User: The target is a thioredoxin-like protein from Thiohalophilus.

Target sequence: MKLQLLIAGQLPSCLETRDVWQSVCAQHGVGLEIIEVEDEHGQAMIDKLGIKSFPVLLADGKIRAVGRPDPQHAADILQNLLIS

Starting nanobody, numbered sequentially along the chain: QVQLVETGGGLVQAGGSLRLSCAASGNISNAVVLGWYRQAPGKQRELVAAIALFGFTKYADSVQGRFTISRDNAKNAVYLQMNSLTPEDTAVYFCNARFGNKSNPGAEENYWGQGTQVTVSS

A model of the two together, with the target as the first chain:
């Protein structure tokens, strides 16, 4: 399963959400790719998937989570994705 | 490298129970998912049950409420308790261990056992 987090800007709330997902993925031994909406890859994903809000978690190229979960909620999301 | 060996398969009458065991030669406590799959002749291998590292479980609809997956990290093993068996449960059952890859997201390592036959007679 390939996990990607698409984020916009360097606002404190965006940094907090990135830190939550990075920590939860590390605890589960799972890799996470961070993609900035400003770069070429991020822009291509926005156009392809019609993404309107950030941050967005993708698994295998599909949108699986949006918003800013707390650590426990993110862990629950990740475990559900892993067993799917 | 991890080697997985299934035991506990066999012939059982409908309504009966079996407990499958999967012993590992390497450490599986850090596997992101441990699972049981089955394959009947002429069919695709299908998920039966899975257990994530921190205890979330999933079951195929056809086995929900009858089968229970569990893990024992001290014994480095995973189990499948199968109750209320029907002839439709007849298949080869495979143990699977899946490990994540922090350096290359999407590059998973999967290890499979050789399988154990379960046959449920009517």
């Amino acid at each position: 399963m390939k996990l990607q987090l698409l984020i916009a800007g360097q606002l404190p709330s965006c940094l907090e959400t990135r830190d939550v997902w990075q920590s939860v993925c590390a605890q589960h031994g799972v890799g996470l790719e961070i993609i900035e909406v400003e770069d070429e890859h991020g822009q291509a994903m926005i156009d392809k998937l019609g993404i309107k809000s950030f941050p967005v978690l993708l698994a295998d190229g599909k949108i699986r989570a949006v918003g800013r979960p707390d650590p426990q909620h993110a862990a629950d999301i990740l475990q559900n994705l892993l067993i799917s | 490298q991890v080697q997985l060996v299934e035991t506990g398969g066999g012939l059982v009458q409908a309504g009966g129970s079996l407990r499958l065991s999967c012993a590992a030669s390497g450490n599986i406590s850090n596997a992101v998912v441990l699972g049981w799959y089955r394959q009947a002749p002429g069919k695709q291998r299908e998920l039966v049950a899975a257990i994530a590292l921190f205890g979330f479980t999933k079951y195929a609809d056809s086995v929900q409420g009858r089968f229970t997956i569990s893990r024992d990290n001290a014994k480095n093993a995973v189990y499948l308790q199968m109750n209320s068996l029907t002839p439709e449960d007849t298949a080869v059952y495979f143990c699977n261990a899946r490990f994540g890859n922090k350096s290359n997201p999407g590059a998973e390592e999967n290890y499979w056992g050789q399988g154990t036959q379960v046959t449920v007679s009517s």

Model: All structures and binding effects discussed here are computed predictions, not measurements.

User: The binder's Arg98, in CDR3, hydrogen-bonds to the backbone of target Leu82. Would changing arginine 98 to methionine hurt its grip?

Model: Yes, predicted binding weakens, and the mutant has no reliable placement on the target. Methionine cannot donate that hydrogen bond, which probably explains the loss. The starting design remains our reference.

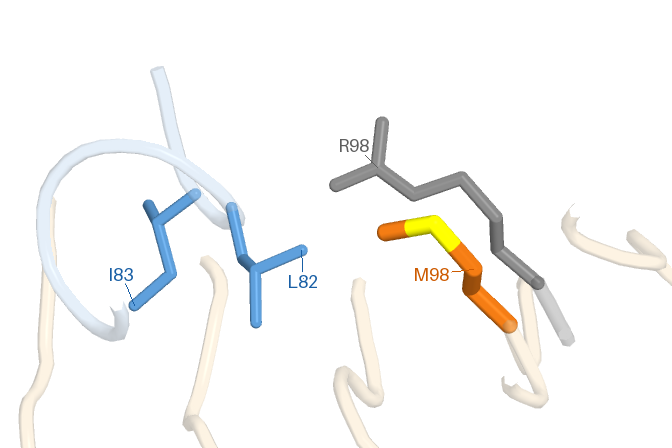
Arginine 98 to methionine near target Leu82 and Ile83, with the old side chain gray, the new one orange and target residues blue. Throughout, dashed lines are the polar contacts of just the one model drawn; a bond that most other predictions lack is treated as absent in the text.

User: Binder Val32 in CDR1 and Arg98 both contact target Leu82, while CDR3's Gly100 grazes target Gly29. Would valine 32 to leucine, arginine 98 to aspartate and glycine 100 to asparagine help or hurt?

Model: Hurt, by prediction, with no convincing complex emerging. Aspartate cannot supply arginine's hydrogen bond either, though any of the replacements could contribute.

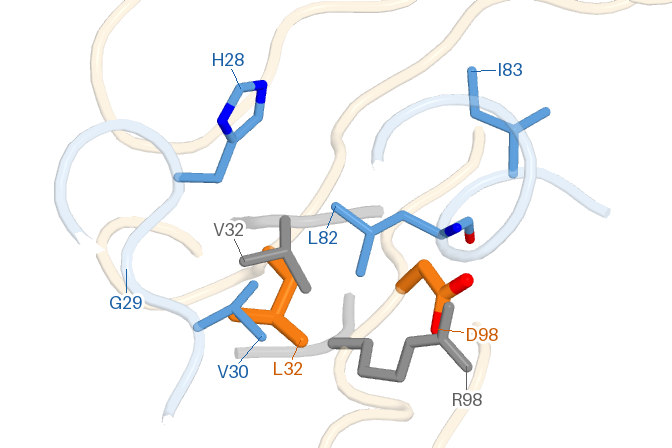
Valine 32 to leucine and arginine 98 to aspartate near target Val30 and Leu82.

User: In CDR2, Thr57 brushes target Ile83 and Lys58 rests against it. Would threonine 57 to tryptophan with lysine 58 to phenylalanine bind weaker than the reference, or stronger?

Model: Weaker is the prediction, and the binder's position becomes uncertain. Adjacent aromatic rings may be too bulky here.

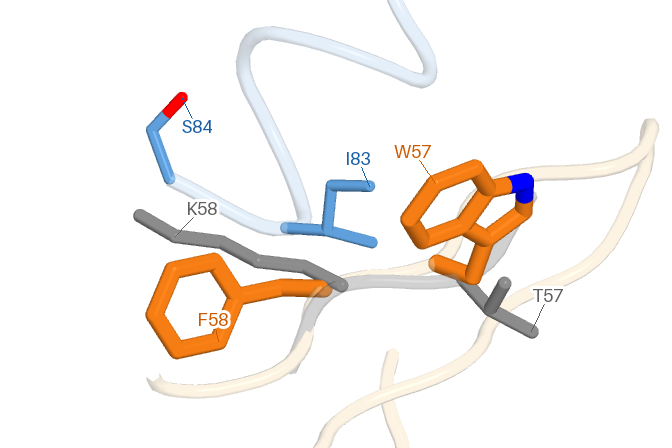
Threonine 57 to tryptophan and lysine 58 to phenylalanine, overlaid on the reference pose near target Ile83 and Ser84.

User: CDR2's Leu53 lies against target His28. Might leucine 53 to asparagine, with arginine 98 to phenylalanine at the contact to target Leu82, bind more poorly?

Model: Yes, poorer binding is expected, without a clear docking arrangement. Losing either leucine's nonpolar surface or arginine's hydrogen bond could be responsible.

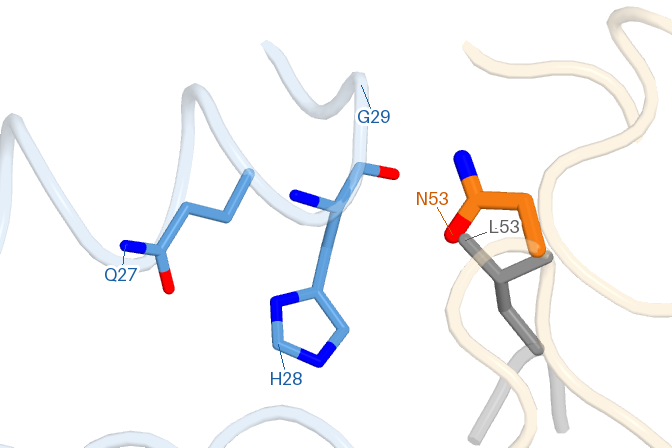
Leucine 53 to asparagine near target Gln27, His28 and Gly29.

User: CDR3's Gly106 shares a backbone hydrogen bond with target Met1. Would glycine 106 to aspartate loosen the binder's hold?

Model: Yes, modelled binding weakens, and the new contacts are unclear. The loop may need a backbone shape that glycine adopts more easily.

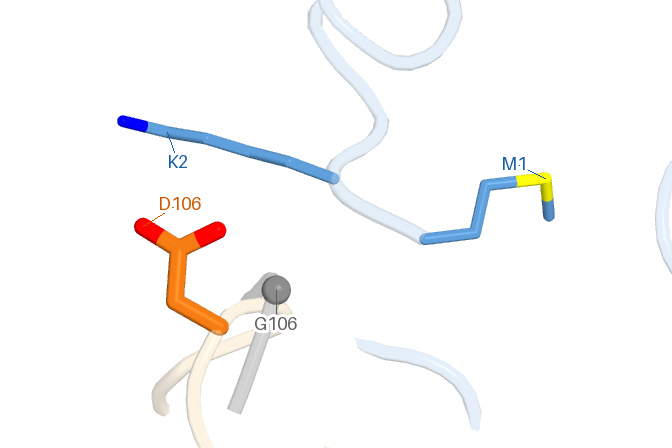
Glycine 106 to aspartate, overlaid on the reference pose near target Met1 and Lys2.

User: Binder Gly100 only skims target Gly29. Would glycine 100 to serine help or hurt the interaction?

Model: It is predicted to hurt, leaving no dependable bound structure. So slight a contact hardly explains that; perhaps even a small side chain disturbs the loop.

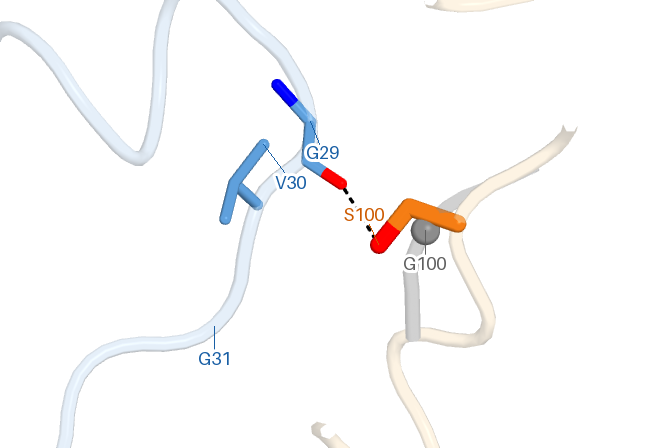
Glycine 100 to serine near target Gly29, Val30 and Gly31.

User: Binder Lys58, Arg98 and Pro105 contact target Ile83, Leu82 and Gly31, respectively. Would lysine 58 to threonine, arginine 98 to glutamine and proline 105 to glutamate make binding weaker or stronger?

Model: Weaker, the predictions suggest, with the geometry unresolved. Shorter side chains at 58 and 98 may not reach their partners, and losing proline may slacken CDR3, but these effects cannot be separated.

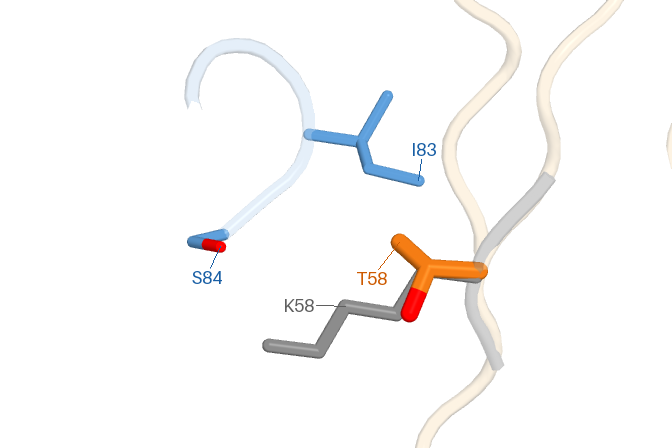
Lysine 58 to threonine, overlaid on the reference pose near target Ile83 and Ser84.

User: CDR3's Asn101 lightly touches target Gly29 and Gly31. Might the asparagine 101 to aspartate mutant bind more poorly?

Model: No, it is expected to bind far better, and it becomes the reference. Asp101 forms a backbone-to-backbone hydrogen bond with target Gly31. Binder Lys102 also gains contact with target Ala26, and binder Pro105 with target Leu32 and Glu33. Since the new bond uses the main chain, the carboxylate probably acts indirectly, favoring a loop shape that fits this stretch of the target more closely.

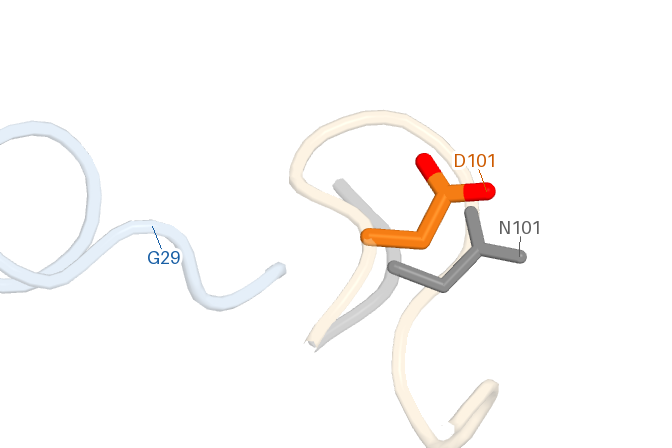
Asparagine 101 to aspartate near target Gly29.

User: Binder Val32 now meets target Val30 and Leu82, while binder Val33 and Leu53 meet target Leu82 and His28, respectively. Would valine 32 to proline, valine 33 to tyrosine and leucine 53 to tyrosine hurt the grip?

Model: Yes, predicted binding falls sharply, and no credible arrangement appears. Proline could distort CDR1, or the tyrosines could crowd places that suit smaller aliphatic groups.

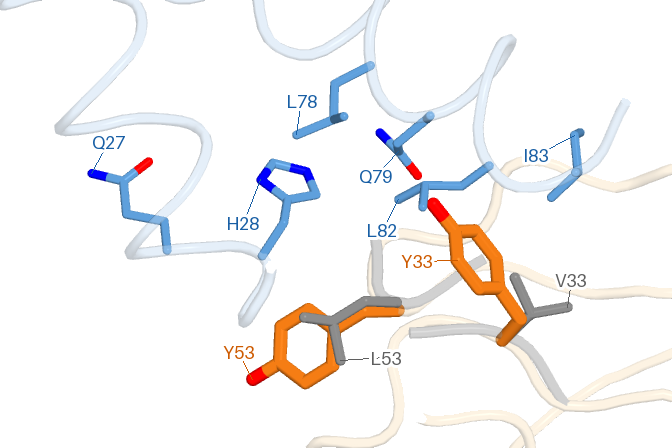
Valine 33 to tyrosine and leucine 53 to tyrosine, overlaid on the reference pose near target His28, Leu82 and Ile83.

User: In CDR2, Ile51 grazes target Ile83, and Phe56 lies across target Asp76, Gln79 and Asn80, its backbone bonding to Gln79. CDR3's Lys102 touches target Ala26 and Gly29. Would isoleucine 51 to leucine, phenylalanine 56 to asparagine and lysine 102 to proline help or hurt?

Model: Help, according to the predictions, so all three enter the reference. Asn56 hydrogen-bonds to target Asp76 and Asn80 while keeping the Gln79 interactions. Leu51 stays marginal, and Pro102 retains only the contact with target Gly29. An amide plausibly suits this polar helix face better than a phenyl ring, and proline may stiffen CDR3, but no replacement can be credited individually.

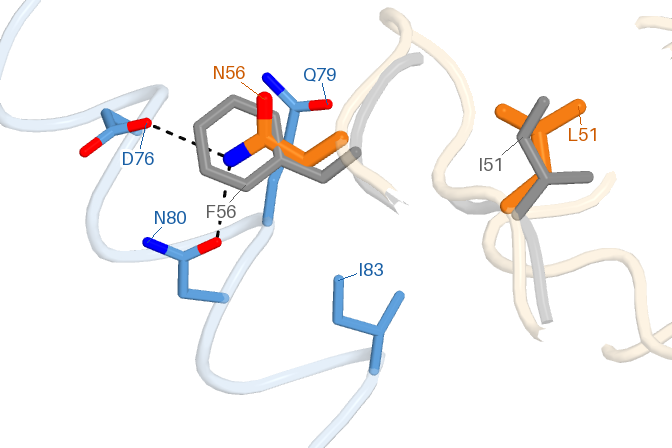
Phenylalanine 56 to asparagine and isoleucine 51 to leucine near target Asp76, Gln79, Asn80 and Ile83.

User: Binder Gly106 now just brushes target Met1 and Lys2. Would glycine 106 to aspartate bind weaker than this reference, or stronger?

Model: Weaker again, as computed. Asp106 makes a salt bridge with target Lys2, and binder Val32 regains contact with target Leu82, so the contacts do not explain the decline. Losing glycine's backbone freedom may cost more than the charge pair returns.

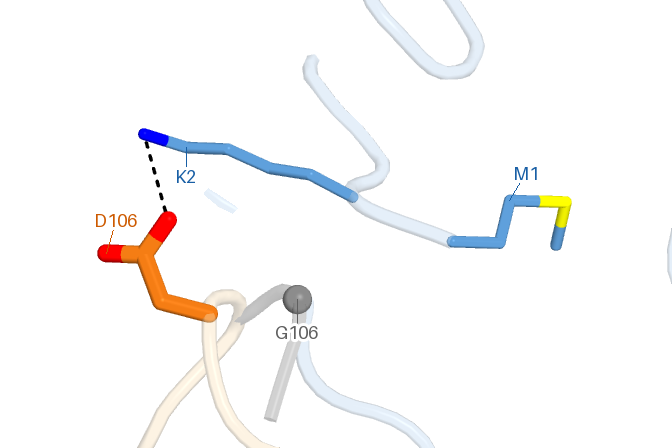
Glycine 106 to aspartate near target Met1 and Lys2.

User: CDR2's Ala52 sits against target Gln79, binder Asn56 bonds to the same helix, and binder Arg98 to target Leu82. Might alanine 52 to tyrosine, asparagine 56 to tyrosine and arginine 98 to serine bind more poorly?

Model: Yes, far poorer binding is expected, with no trustworthy placement. Crowding by the rings and lost side-chain hydrogen bonds are both plausible causes.

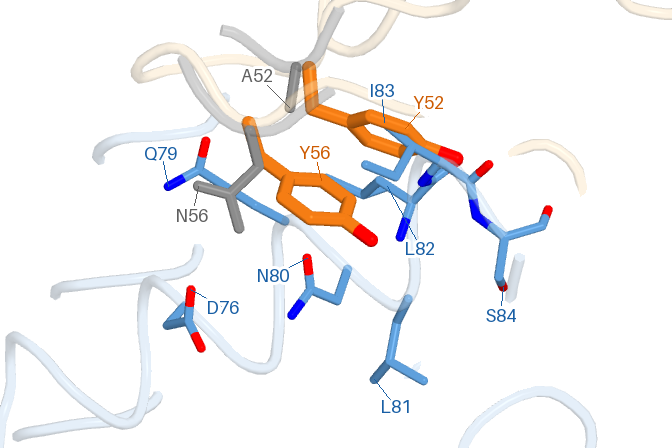
Alanine 52 to tyrosine and asparagine 56 to tyrosine, overlaid on the reference pose near target Asp76, Gln79 and Asn80.

User: Binder Asn56 bonds to target Asp76, Gln79 and Asn80, binder Asp101 to target Gly31, and binder Gly106 skims the target's N-terminus. Would asparagine 56 to glycine, aspartate 101 to glycine and glycine 106 to aspartate weaken the hold?

Model: Yes, greatly, in the predictions, and the complex is ill-defined. The new glycines may loosen both CDR2 and CDR3, while Asp106 is already unfavorable alone.

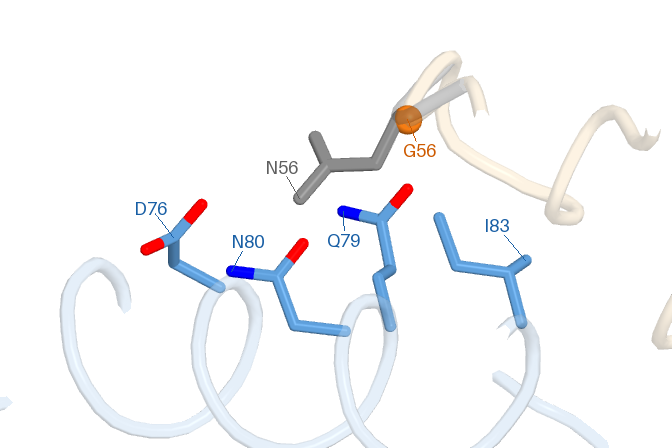
Asparagine 56 to glycine, overlaid on the reference pose near target Asp76, Gln79 and Asn80.

User: Binder Val33 nestles against target Leu82 and Ile83, and binder Pro105 against target Gly31, Leu32 and Glu33. Would valine 33 to glycine with proline 105 to glycine help or hurt?

Model: Hurt badly, by prediction, with no settled binding mode. Glycine offers no side chain for either patch and probably makes the loops more mobile, though each replacement's share is unknown.

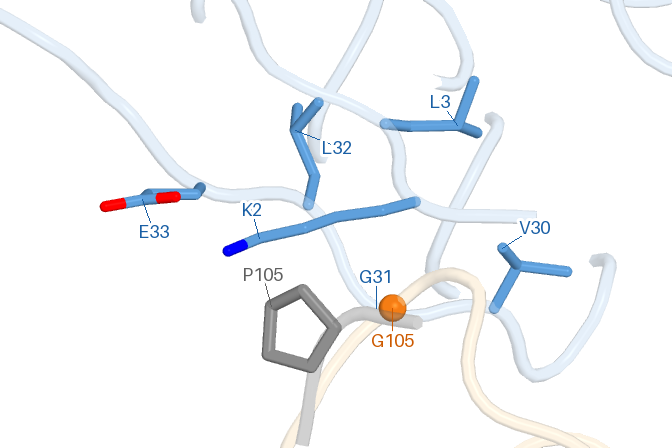
Proline 105 to glycine, overlaid on the reference pose near target Gly31, Leu32 and Glu33.

User: The side chain of binder Asn56 bonds to target Asp76 and Asn80. Would asparagine 56 to tyrosine alone bind weaker or stronger?

Model: Much weaker, as modelled. Tyr56 keeps the backbone bond to target Gln79 and leans on Gln79, Asn80 and Ile83, but the side-chain hydrogen bonds vanish. Binder Asp101 also loses its bond to target Gly31. This suggests that aromatic packing is a poor substitute for a compact polar group here, and that the disturbance reaches CDR3.

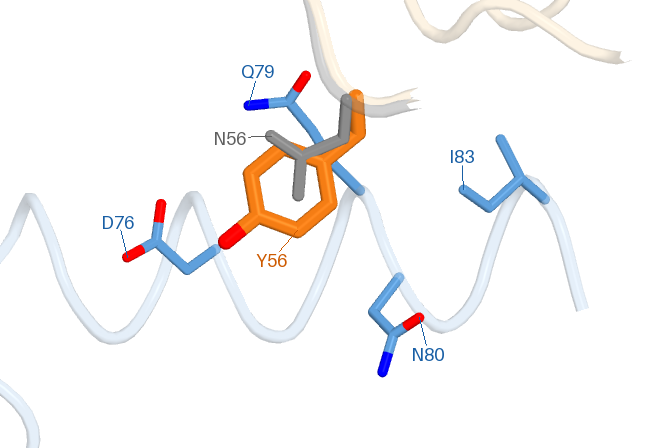
Asparagine 56 to tyrosine near target Asp76, Gln79, Asn80 and Ile83.

User: CDR3's Asn104 has no lasting contact with the target. Might the asparagine 104 to lysine mutant bind more poorly?

Model: No, similar binding is expected. Lysine also finds no consistent partner, which probably explains why the added charge matters little. The reference is unchanged.

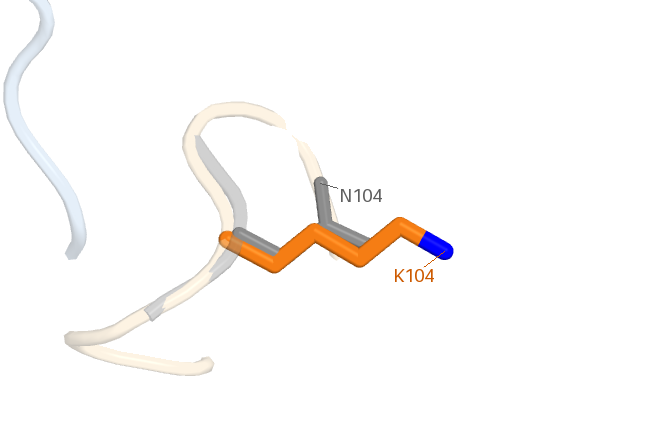
Asparagine 104 to lysine, with no target residue close enough to draw.

User: Binder Val32 touches target Val30, while binder Asn104 remains unengaged. Would valine 32 to isoleucine with asparagine 104 to lysine hurt the grip?

Model: No, predicted binding improves, and both replacements join the reference. Ile32 contacts target Gly29, Val30 and Leu82, while Lys104 stays free. Since the lysine alone makes little difference, isoleucine probably supplies the gain. Its extra carbon seems to fill nonpolar space between the target's loop and helix while preserving valine's branching near the backbone.

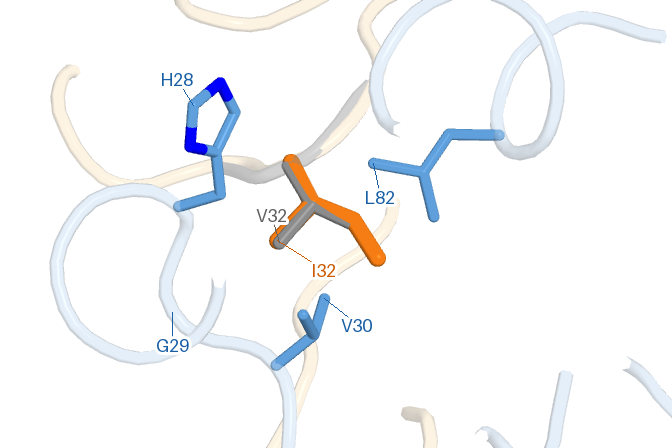
Valine 32 to isoleucine near target Gly29, Val30 and Leu82.

User: Binder Gly55 and Asn56 make backbone hydrogen bonds to target Gln79, and Asn56 also bonds to target Asp76 and Asn80. Would glycine 55 to arginine with asparagine 56 to glutamine help or hurt?

Model: Hurt severely, the predictions say. Arg55 makes no persistent contact, and Gln56 merely rests on target Gln79, so all those hydrogen bonds disappear. Arginine may reshape a turn that needs glycine, or glutamine's extra length may misplace the amide.

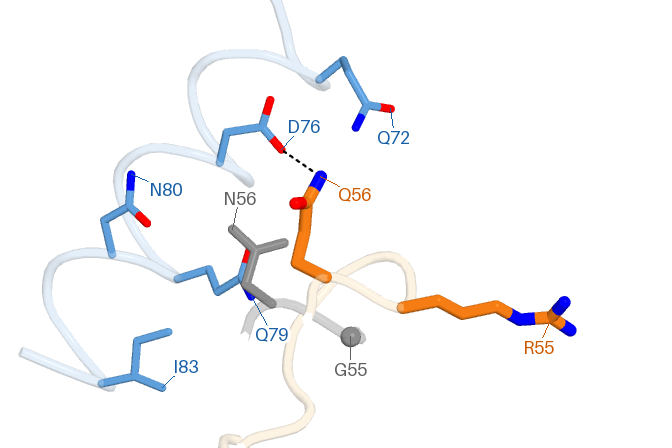
Glycine 55 to arginine and asparagine 56 to glutamine near target Asp76, Gln79 and Asn80.

User: Binder Ala52 and Leu53 touch target Gln79 and His28, respectively, and binder Pro105 covers target Gly31 through Glu33. Would alanine 52 to threonine, leucine 53 to asparagine and proline 105 to leucine bind weaker or stronger?

Model: Far weaker is the prediction, with the binder's orientation in doubt. Crowding at 52, lost nonpolar surface at 53 and a less constrained CDR3 could each contribute.

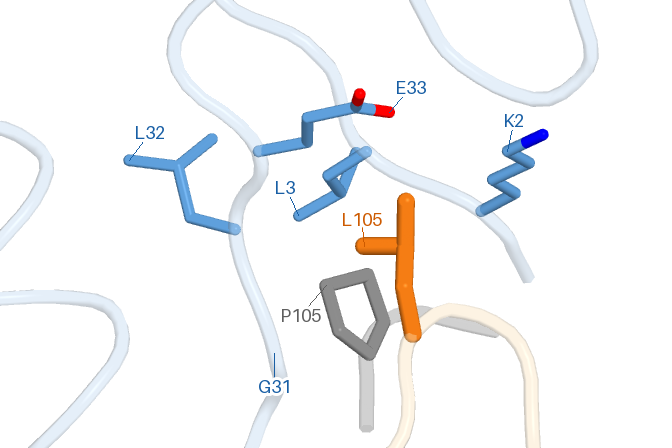
Proline 105 to leucine near target Gly31, Leu32 and Glu33.

User: Which design comes out best overall?

Model: The current reference, carrying valine 32 to isoleucine, isoleucine 51 to leucine, phenylalanine 56 to asparagine, asparagine 101 to aspartate, lysine 102 to proline and asparagine 104 to lysine. It is predicted to bind far better than the start, with moderate confidence in its modelled interface.

Its sequence: QVQLVETGGGLVQAGGSLRLSCAASGNISNAIVLGWYRQAPGKQRELVAALALFGNTKYADSVQGRFTISRDNAKNAVYLQMNSLTPEDTAVYFCNARFGDPSKPGAEENYWGQGTQVTVSS

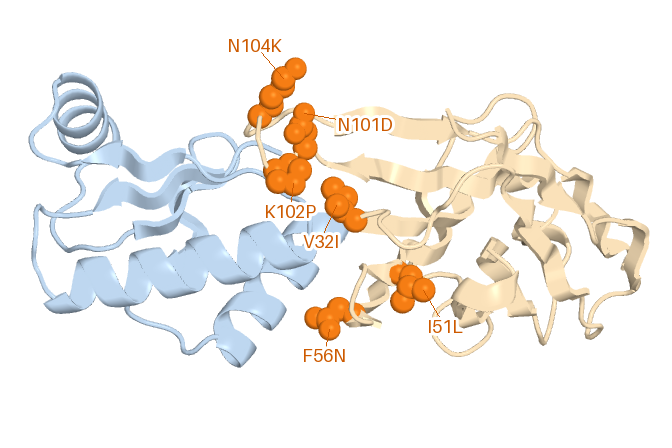
The whole final complex, with the target pale blue, the binder pale orange and side chains differing from the start as orange spheres.

User: What does this target want from a binder?

Model: The predictions favor hydrogen bonding to the target helix at Asp76, Gln79 and Asn80, through the binder's compact Asn56 and the backbone of residues 54 to 56. Nonpolar patches suit aliphatic side chains: binder Ile32 and Val33 around target Val30, Leu82 and Ile83. Binder Leu53 against target His28 and Arg98 bonding to the target's Leu82 backbone also seem worth keeping.

Along target Gly29 to Glu33, they favor a closely fitting CDR3, with Asp101 making a backbone bond and Pro105 providing packing. Binder position 104 accepts asparagine or lysine, while the separate value of Leu51 and Pro102 is unknown.

They disfavor tyrosine at binder position 56, losing Arg98, serine at 100 and aspartate at 106, even when that adds a salt bridge. Aromatic bulk at 33, 52, 53, 57 or 58 and replacing Gly55 or Pro105 also look risky, though that evidence comes only from combined replacements.